Binder variants against a SnoaL-like domain-containing protein

The target is a SnoaL-like domain-containing protein.

Target sequence: MASIRDRLNNLARDYAIAWSSGEPEAVAEFYAPDGQITINRGEPLQGRPAIAEMAKGFYAEFPDLEVRCDMMRWAGNHAIFVWTLEGHHSQTGNHVVTRGWEEWELTPDFKVQTSLGWFDADDYQRQIDGA

Starting minibinder sequence: SDETRKEQYKLVAIALKDYLQPEADSAESEKRRKKLLEAKEKMQKVEEEEDPDEGERMLDETRDEIMDVFQ

Predicted structure:
Amino acid sequence: MASIRDRLNNLARDYAIAWSSGEPEAVAEFYAPDGQITINRGEPLQGRPAIAEMAKGFYAEFPDLEVRCDMMRWAGNHAIFVWTLEGHHSQTGNHVVTRGWEEWELTPDFKVQTSLGWFDADDYQRQIDGA
Amino acid sequence: SDETRKEQYKLVAIALKDYLQPEADSAESEKRRKKLLEAKEKMQKVEEEEDPDEGERMLDETRDEIMDVFQ
């Protein structure tokens, strides 16, 4: 039987692997069926179909997208997942490396009920543009 | 509980201090660097806060300030 620590470390690793797989539904399956993610100050993306569509958008912009888990910490059902995203933009060809985090509230069966995702959108766009 | 609440905002504060230092080190301007280091200093105060209501308020405020830098 895996410890809570092992399950949570595996969750973060596997979420990053799912993001790197290029499969939008693999990302969405980490969320509760009614789960949501809010990116920066944007509108909440509610439910797995919206979350899969979000991931599909990232893959359209970065066909070689990779996501790595840099750090995972938790207390109770709250977690913080710190990540690095890397790829080459499909239109400009420029290499993008950006860091960010997600703050999770987890269900008892370790699905993401809510995520607040944060990253530097201006720096991300500058890298896309080649600045 | 109050202890769970404290564990949670302290958790975020610790992680974000580690996140913010490299972002400040690579900042494109002194203004940006200063704001990111100020946010890191505020996260240190969040980590030290023992009143759960104040700790949560300070975390929320500091998170918003980081997002102002990111916008």

Every structure and binding outcome described here is predicted by computation, and none has been measured.

Problem: In the starting binder, M67 on helix 3 rests against the target's N40, R41 and W118. How does the mutation M67R fare?

Solution: The variant is predicted to bind worse, so the starting design remains the current lead. R67 still touches R41 and W118, but it loses N40 and brings a positive charge close to R41, which probably repels it. The binder's R63 also loses contact with W118.

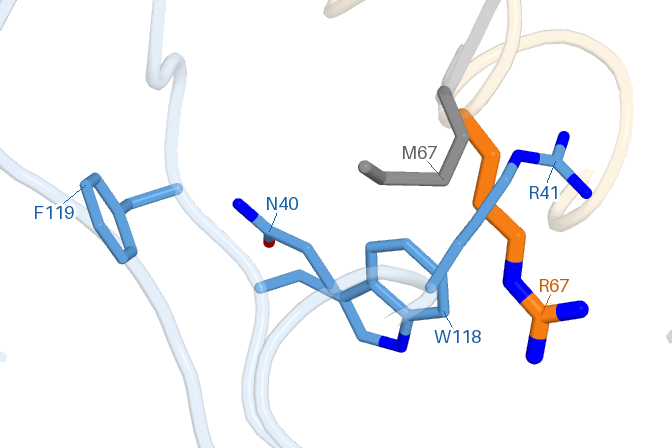
M67R, with the old side chain in gray, the new one in orange and target residues N40, R41, W118 and F119 in blue. Each close-up shows one of several predicted models, with close polar atoms joined by dashes; the text follows the consensus of the predictions, so the two can differ.

Problem: Q8, on the binder's helix 1, touches the target's H78. What does Q8Y do?

Solution: This variant is a far better predicted binder and becomes the current lead. Y8 lies against target residues A75, H78 and A79, and forms hydrogen bonds with E103 and the backbone of A79. The ring likely covers more surface than glutamine while holding a hydroxyl within reach of polar partners.

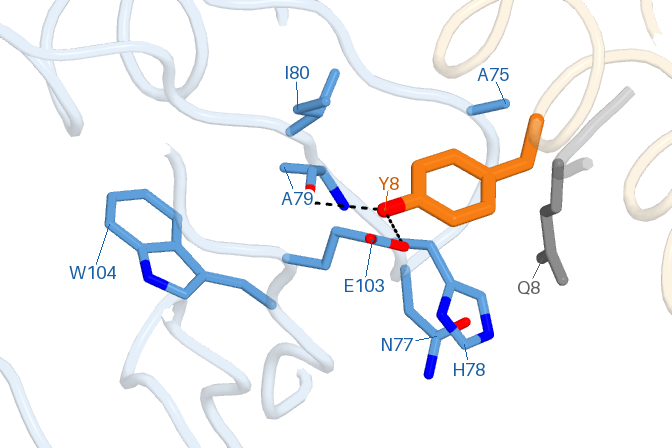
Q8Y among target residues including A75, H78, A79 and E103.

Problem: In the current lead, T4 on helix 1 contacts the target's A75. What follows from T4I?

Solution: The variant is predicted to bind far worse, and T4 stays. The variant cannot be placed reliably on the target, so there are no contacts to explain the result.

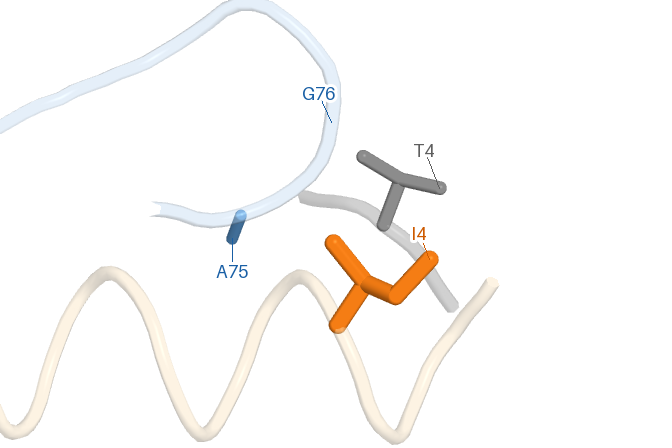
T4I beside target residues A75 and G76.

Problem: R32, on the binder's helix 2, forms a salt bridge with the target's D120 and sits near its positively charged R126. How does R32K compare?

Solution: It is predicted to bind better, and K32 joins Y8 in the current lead. Lysine keeps both the salt bridge and the proximity to R126. Elsewhere, the binder's D18 and P22 gain contacts with the target's M71 and R99, respectively, while the binder's E28 nears the like charge of the target's D123. A small shift in fit may be responsible, since the contacts at position 32 do not explain the gain.

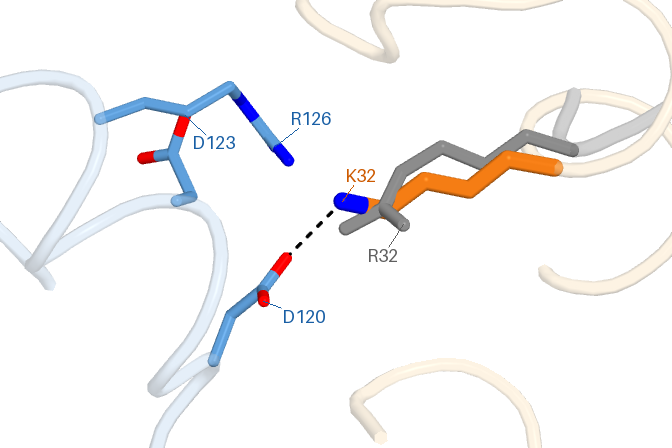
R32K with target residues D120, D123 and R126.

Problem: The binder's loop residue E28 leans on the target's R126, forms a salt bridge with it and lies near the target's acidic D123. What is the effect of E28K?

Solution: Predicted binding is about the same, and the current lead keeps E28. K28 still touches R126 but now shares its charge. With both charges present on this patch of the target, the reversal may simply exchange one repulsion for another.

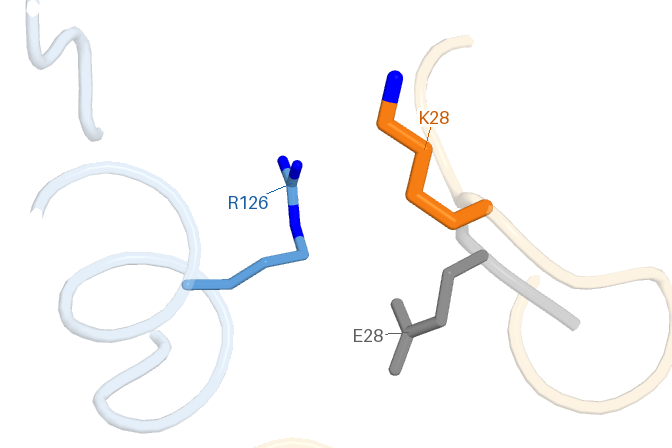
E28K next to the target's R126.

Problem: R63, on the binder's helix 3, makes a salt bridge with the target's E103 and rests on its W118. How does R63M fare?

Solution: It is a far poorer predicted binder, so R63 is retained. M63 loses both partners and touches the target's W101 instead. A new salt bridge between the binder's D64 and the target's R41 does not make up the difference, which suggests that the pairing with E103, the contact with W118 or both help anchor this helix.

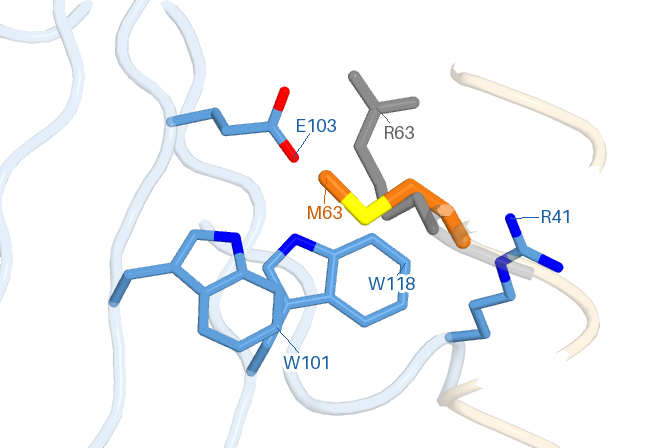
R63M with target residues R41, W101, E103 and W118.

Problem: D18, on the binder's helix 1, touches the target's M71. What happens with D18Q?

Solution: The variant is predicted to bind about as well, and D18 stays. Q18 makes the same contact with M71, which apparently does not depend on a negative charge.

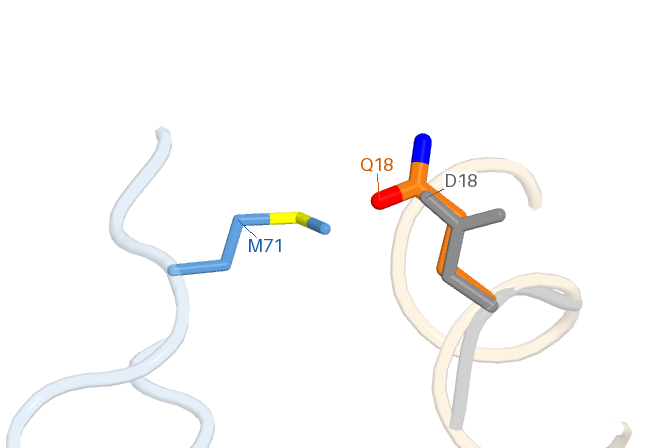
D18Q beside the target's M71.

Problem: The binder's Y8 contacts target residues A75, H78 and A79, with hydrogen bonds to E103 and the A79 backbone. What does Y8S do?

Solution: This variant is predicted to bind far worse, and Y8 is kept. No dependable bound arrangement emerges. Serine also has a hydroxyl, but it is presumably too short to reach the same partners or replace the ring's packing.

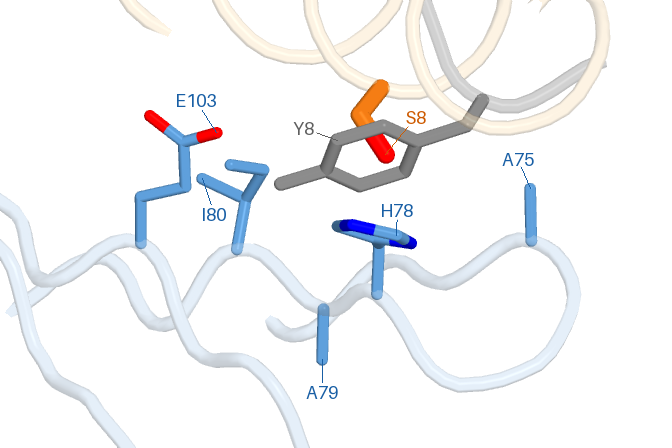
Y8S with target residues A75, H78, A79, I80 and E103.

Problem: D64, on the binder's helix 3, forms a hydrogen bond through its backbone with the target's R41. How does D64N compare?

Solution: Predicted binding is essentially unchanged, so D64 remains. N64 also forms a hydrogen bond with R41, and the binder's M67 gains a contact with that arginine. One polar link seems to stand in for another.

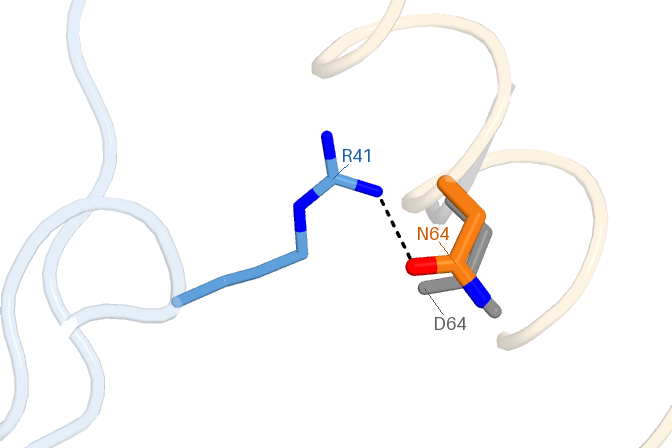
D64N next to the target's R41.

Problem: The binder's K32 pairs with the target's D120, close to the target's R126. What follows from K32F?

Solution: The result is a far poorer predicted binder with no trustworthy placement on the target, and K32 stays. Arginine and lysine both form a salt bridge with D120, so the likely cause is the loss of that charge, perhaps compounded by a bulky nonpolar ring facing a charged patch.

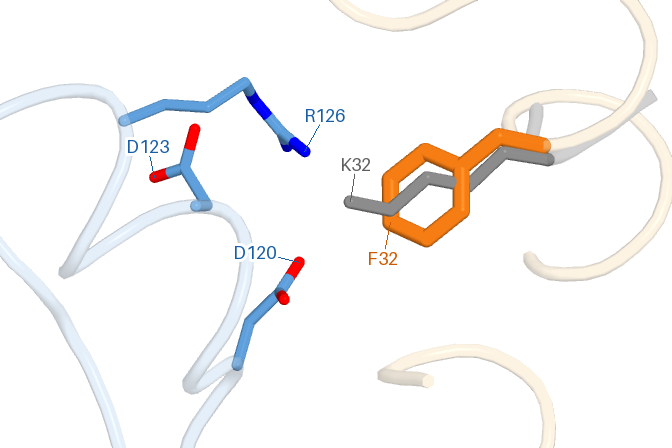
K32F, overlaid on the earlier design's pose, with target residues D120, D123 and R126.

Problem: L11, on the binder's helix 1, lies against the target's R73 and W74. What is the effect of L11Q?

Solution: The variant is predicted to bind better and becomes the current lead, carrying Y8, Q11 and K32. Q11 gives up W74 but still touches R73 and adds a hydrogen bond to it. The binder's I14 also comes into contact with R73. An amide probably suits this spot because it can accept a hydrogen bond from arginine, which leucine's side chain cannot.

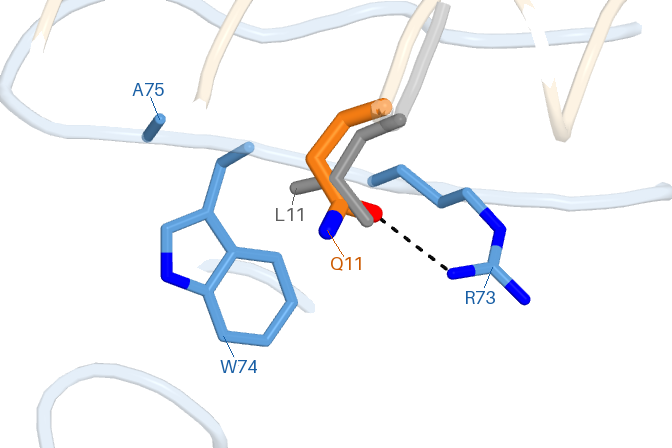
L11Q with target residues R73, W74 and A75.

Problem: The binder's Q11 now rests on the target's R73 and shares a hydrogen bond with it. How does Q11F fare?

Solution: It is predicted to bind far worse, so Q11 is retained. F11 spreads across target residues R73, W74, A75, H78, A79 and I80, but the hydrogen bond to R73 is gone. The binder's Y8 loses A75 and A79, including the backbone hydrogen bond, although it regains a bond to the target's E103 that the current lead lacks. The new ring appears to crowd the tyrosine out of its place.

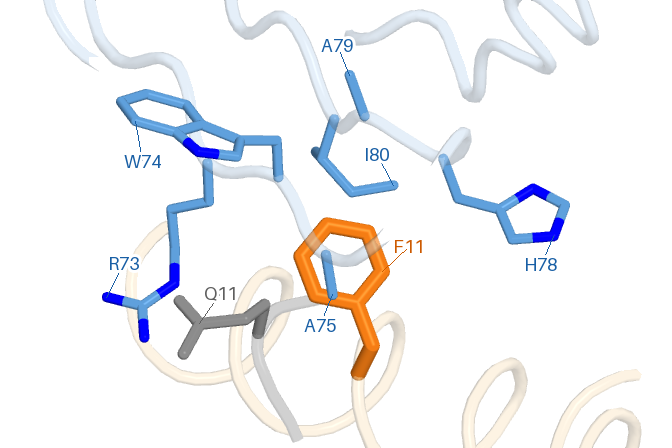
Q11F among target residues R73, W74, A75, H78, A79 and I80.

Problem: S26, at the end of the binder's helix 1, has no lasting contact with the target. What does S26R do?

Solution: The variant is a comparable predicted binder, and S26 stays. R26 forms a salt bridge with the target's D123, while the binder's P22 loses contact with the target's R99. These changes may cancel, or a salt bridge at the edge of the interface may be worth little.

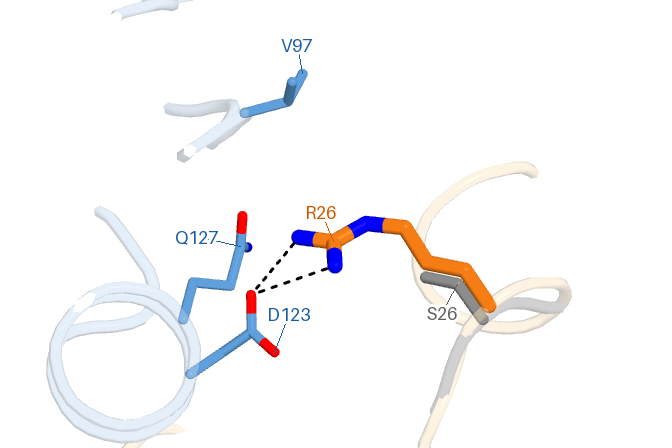
S26R with target residues V97, D123 and Q127.

Problem: In the current lead, M67 touches the target's N40 and W118. What happens with M67L?

Solution: It is predicted to bind about equally well, and M67 is kept. L67 preserves both contacts and adds the target's R41. Taken with the arginine variant, this suggests that the site accepts either nonpolar side chain but disfavors a positive charge.

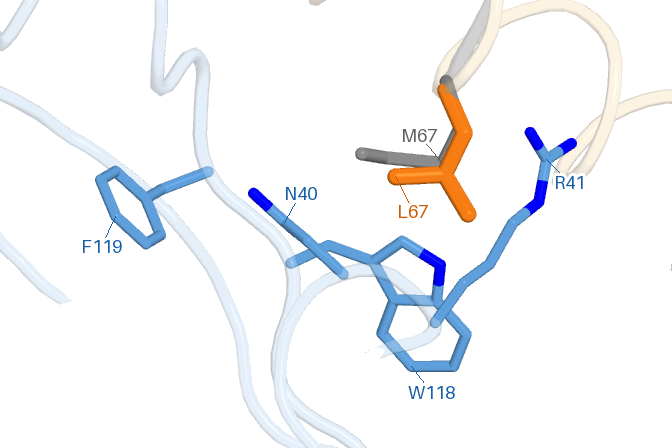
M67L with target residues N40, R41, W118 and F119.

Problem: F70, on the binder's helix 3, sits against the target's F119 and D120. How does F70L compare?

Solution: This variant is a poorer predicted binder, so F70 remains. L70 keeps D120 and gains a hydrogen bond between its backbone and that of the target's A121, but loses F119. The binder's Y19 also loses its hydrogen bond to the backbone of the target's R99. Leucine probably cannot replace the aromatic ring's fit against F119.

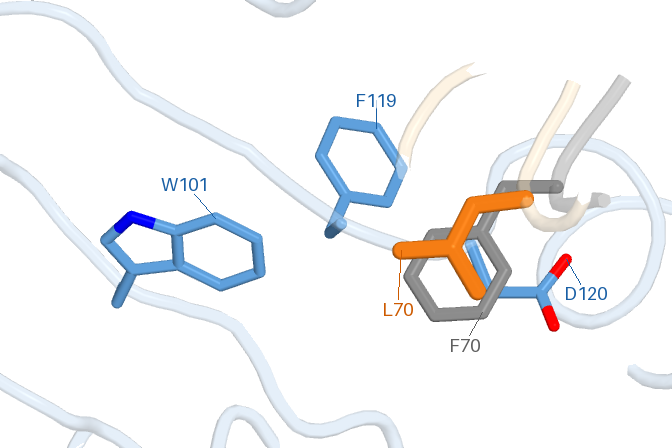
F70L beside target residues W101, F119 and D120.

Problem: In the current lead, Y8 nestles against the target's A75, H78 and A79 and forms a hydrogen bond with the A79 backbone. What is the effect of Y8A?

Solution: The variant is a far poorer predicted binder, so Y8 is kept. Its position on the target is too uncertain for contacts to be read. Alanine has neither ring nor hydroxyl, and with glutamine and serine also well behind tyrosine, the site appears to reward a large side chain that can both pack and reach a hydrogen-bond partner.

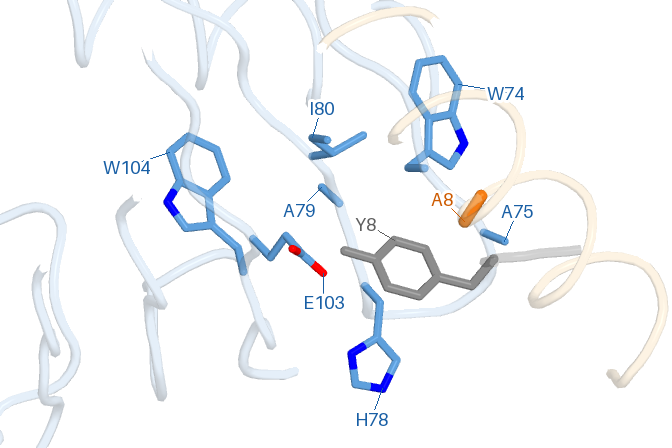
Y8A, overlaid on the earlier design's pose, with target residues including A75, H78, A79 and E103.

Problem: Y19, on the binder's helix 1, lies across target residues V82, R99, G100 and W101. Its backbone forms a hydrogen bond with R99, and its side chain forms another with the R99 backbone. What follows from Y19D?

Solution: The variant is predicted to bind worse, and Y19 stays. D19 still touches V82 and forms a salt bridge with R99, but loses the other packing and the hydrogen bonds. The binder's E23 also loses its own salt bridge with R99, so the mutation seems merely to relocate a charge pair while sacrificing the ring.

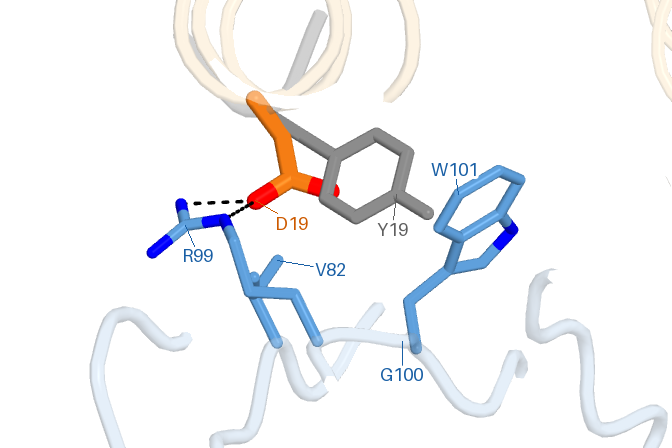
Y19D with target residues V82, R99, G100 and W101.

The best design of the series carries Q8Y, L11Q and R32K. It is predicted to bind far better than the starting binder, and its interface is modelled with confidence.

Final minibinder sequence: SDETRKEYYKQVAIALKDYLQPEADSAESEKKRKKLLEAKEKMQKVEEEEDPDEGERMLDETRDEIMDVFQ

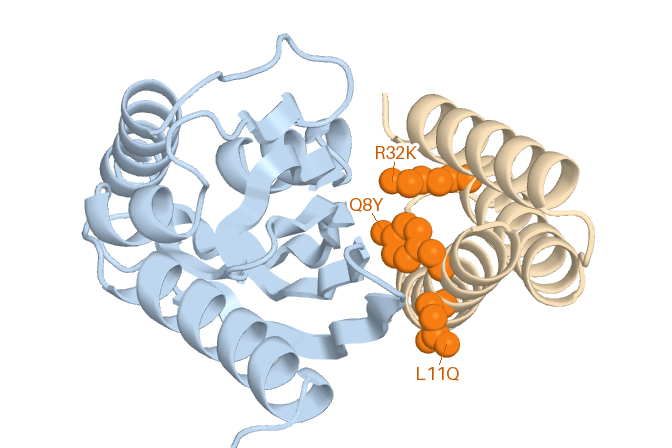
The whole final complex, with the target in pale blue, the binder in pale orange and the side chains that differ from the start as orange spheres.

Against this target, the predictions favor a binder whose helix 1 lays aromatic rings on the target's strands: tyrosine at position 8 against A75, H78 and A79, and tyrosine at 19 across V82 and R99 to W101. Between them, glutamine at 11 offers a hydrogen bond to the target's R73. On the other helices, they favor positive charges facing the target's acids, with lysine ahead of arginine at 32 for D120, and arginine at 63 for E103. Helix 3 also does best with methionine or leucine at 67 against the target's W118, and phenylalanine at 70 against its F119. Binder positions 18, 26, 28 and 64 each tolerate the one polar or charged alternative tried.

The predictions disfavor shrinking or removing the rings at binder positions 8, 19 and 70, making 32 or 63 nonpolar, and placing a positive charge at 67 beside the target's R41. They also disfavor isoleucine in place of threonine at 4, for reasons that remain unclear, and phenylalanine at 11, where touching more of the target seems to come at the expense of the neighboring tyrosine's fit.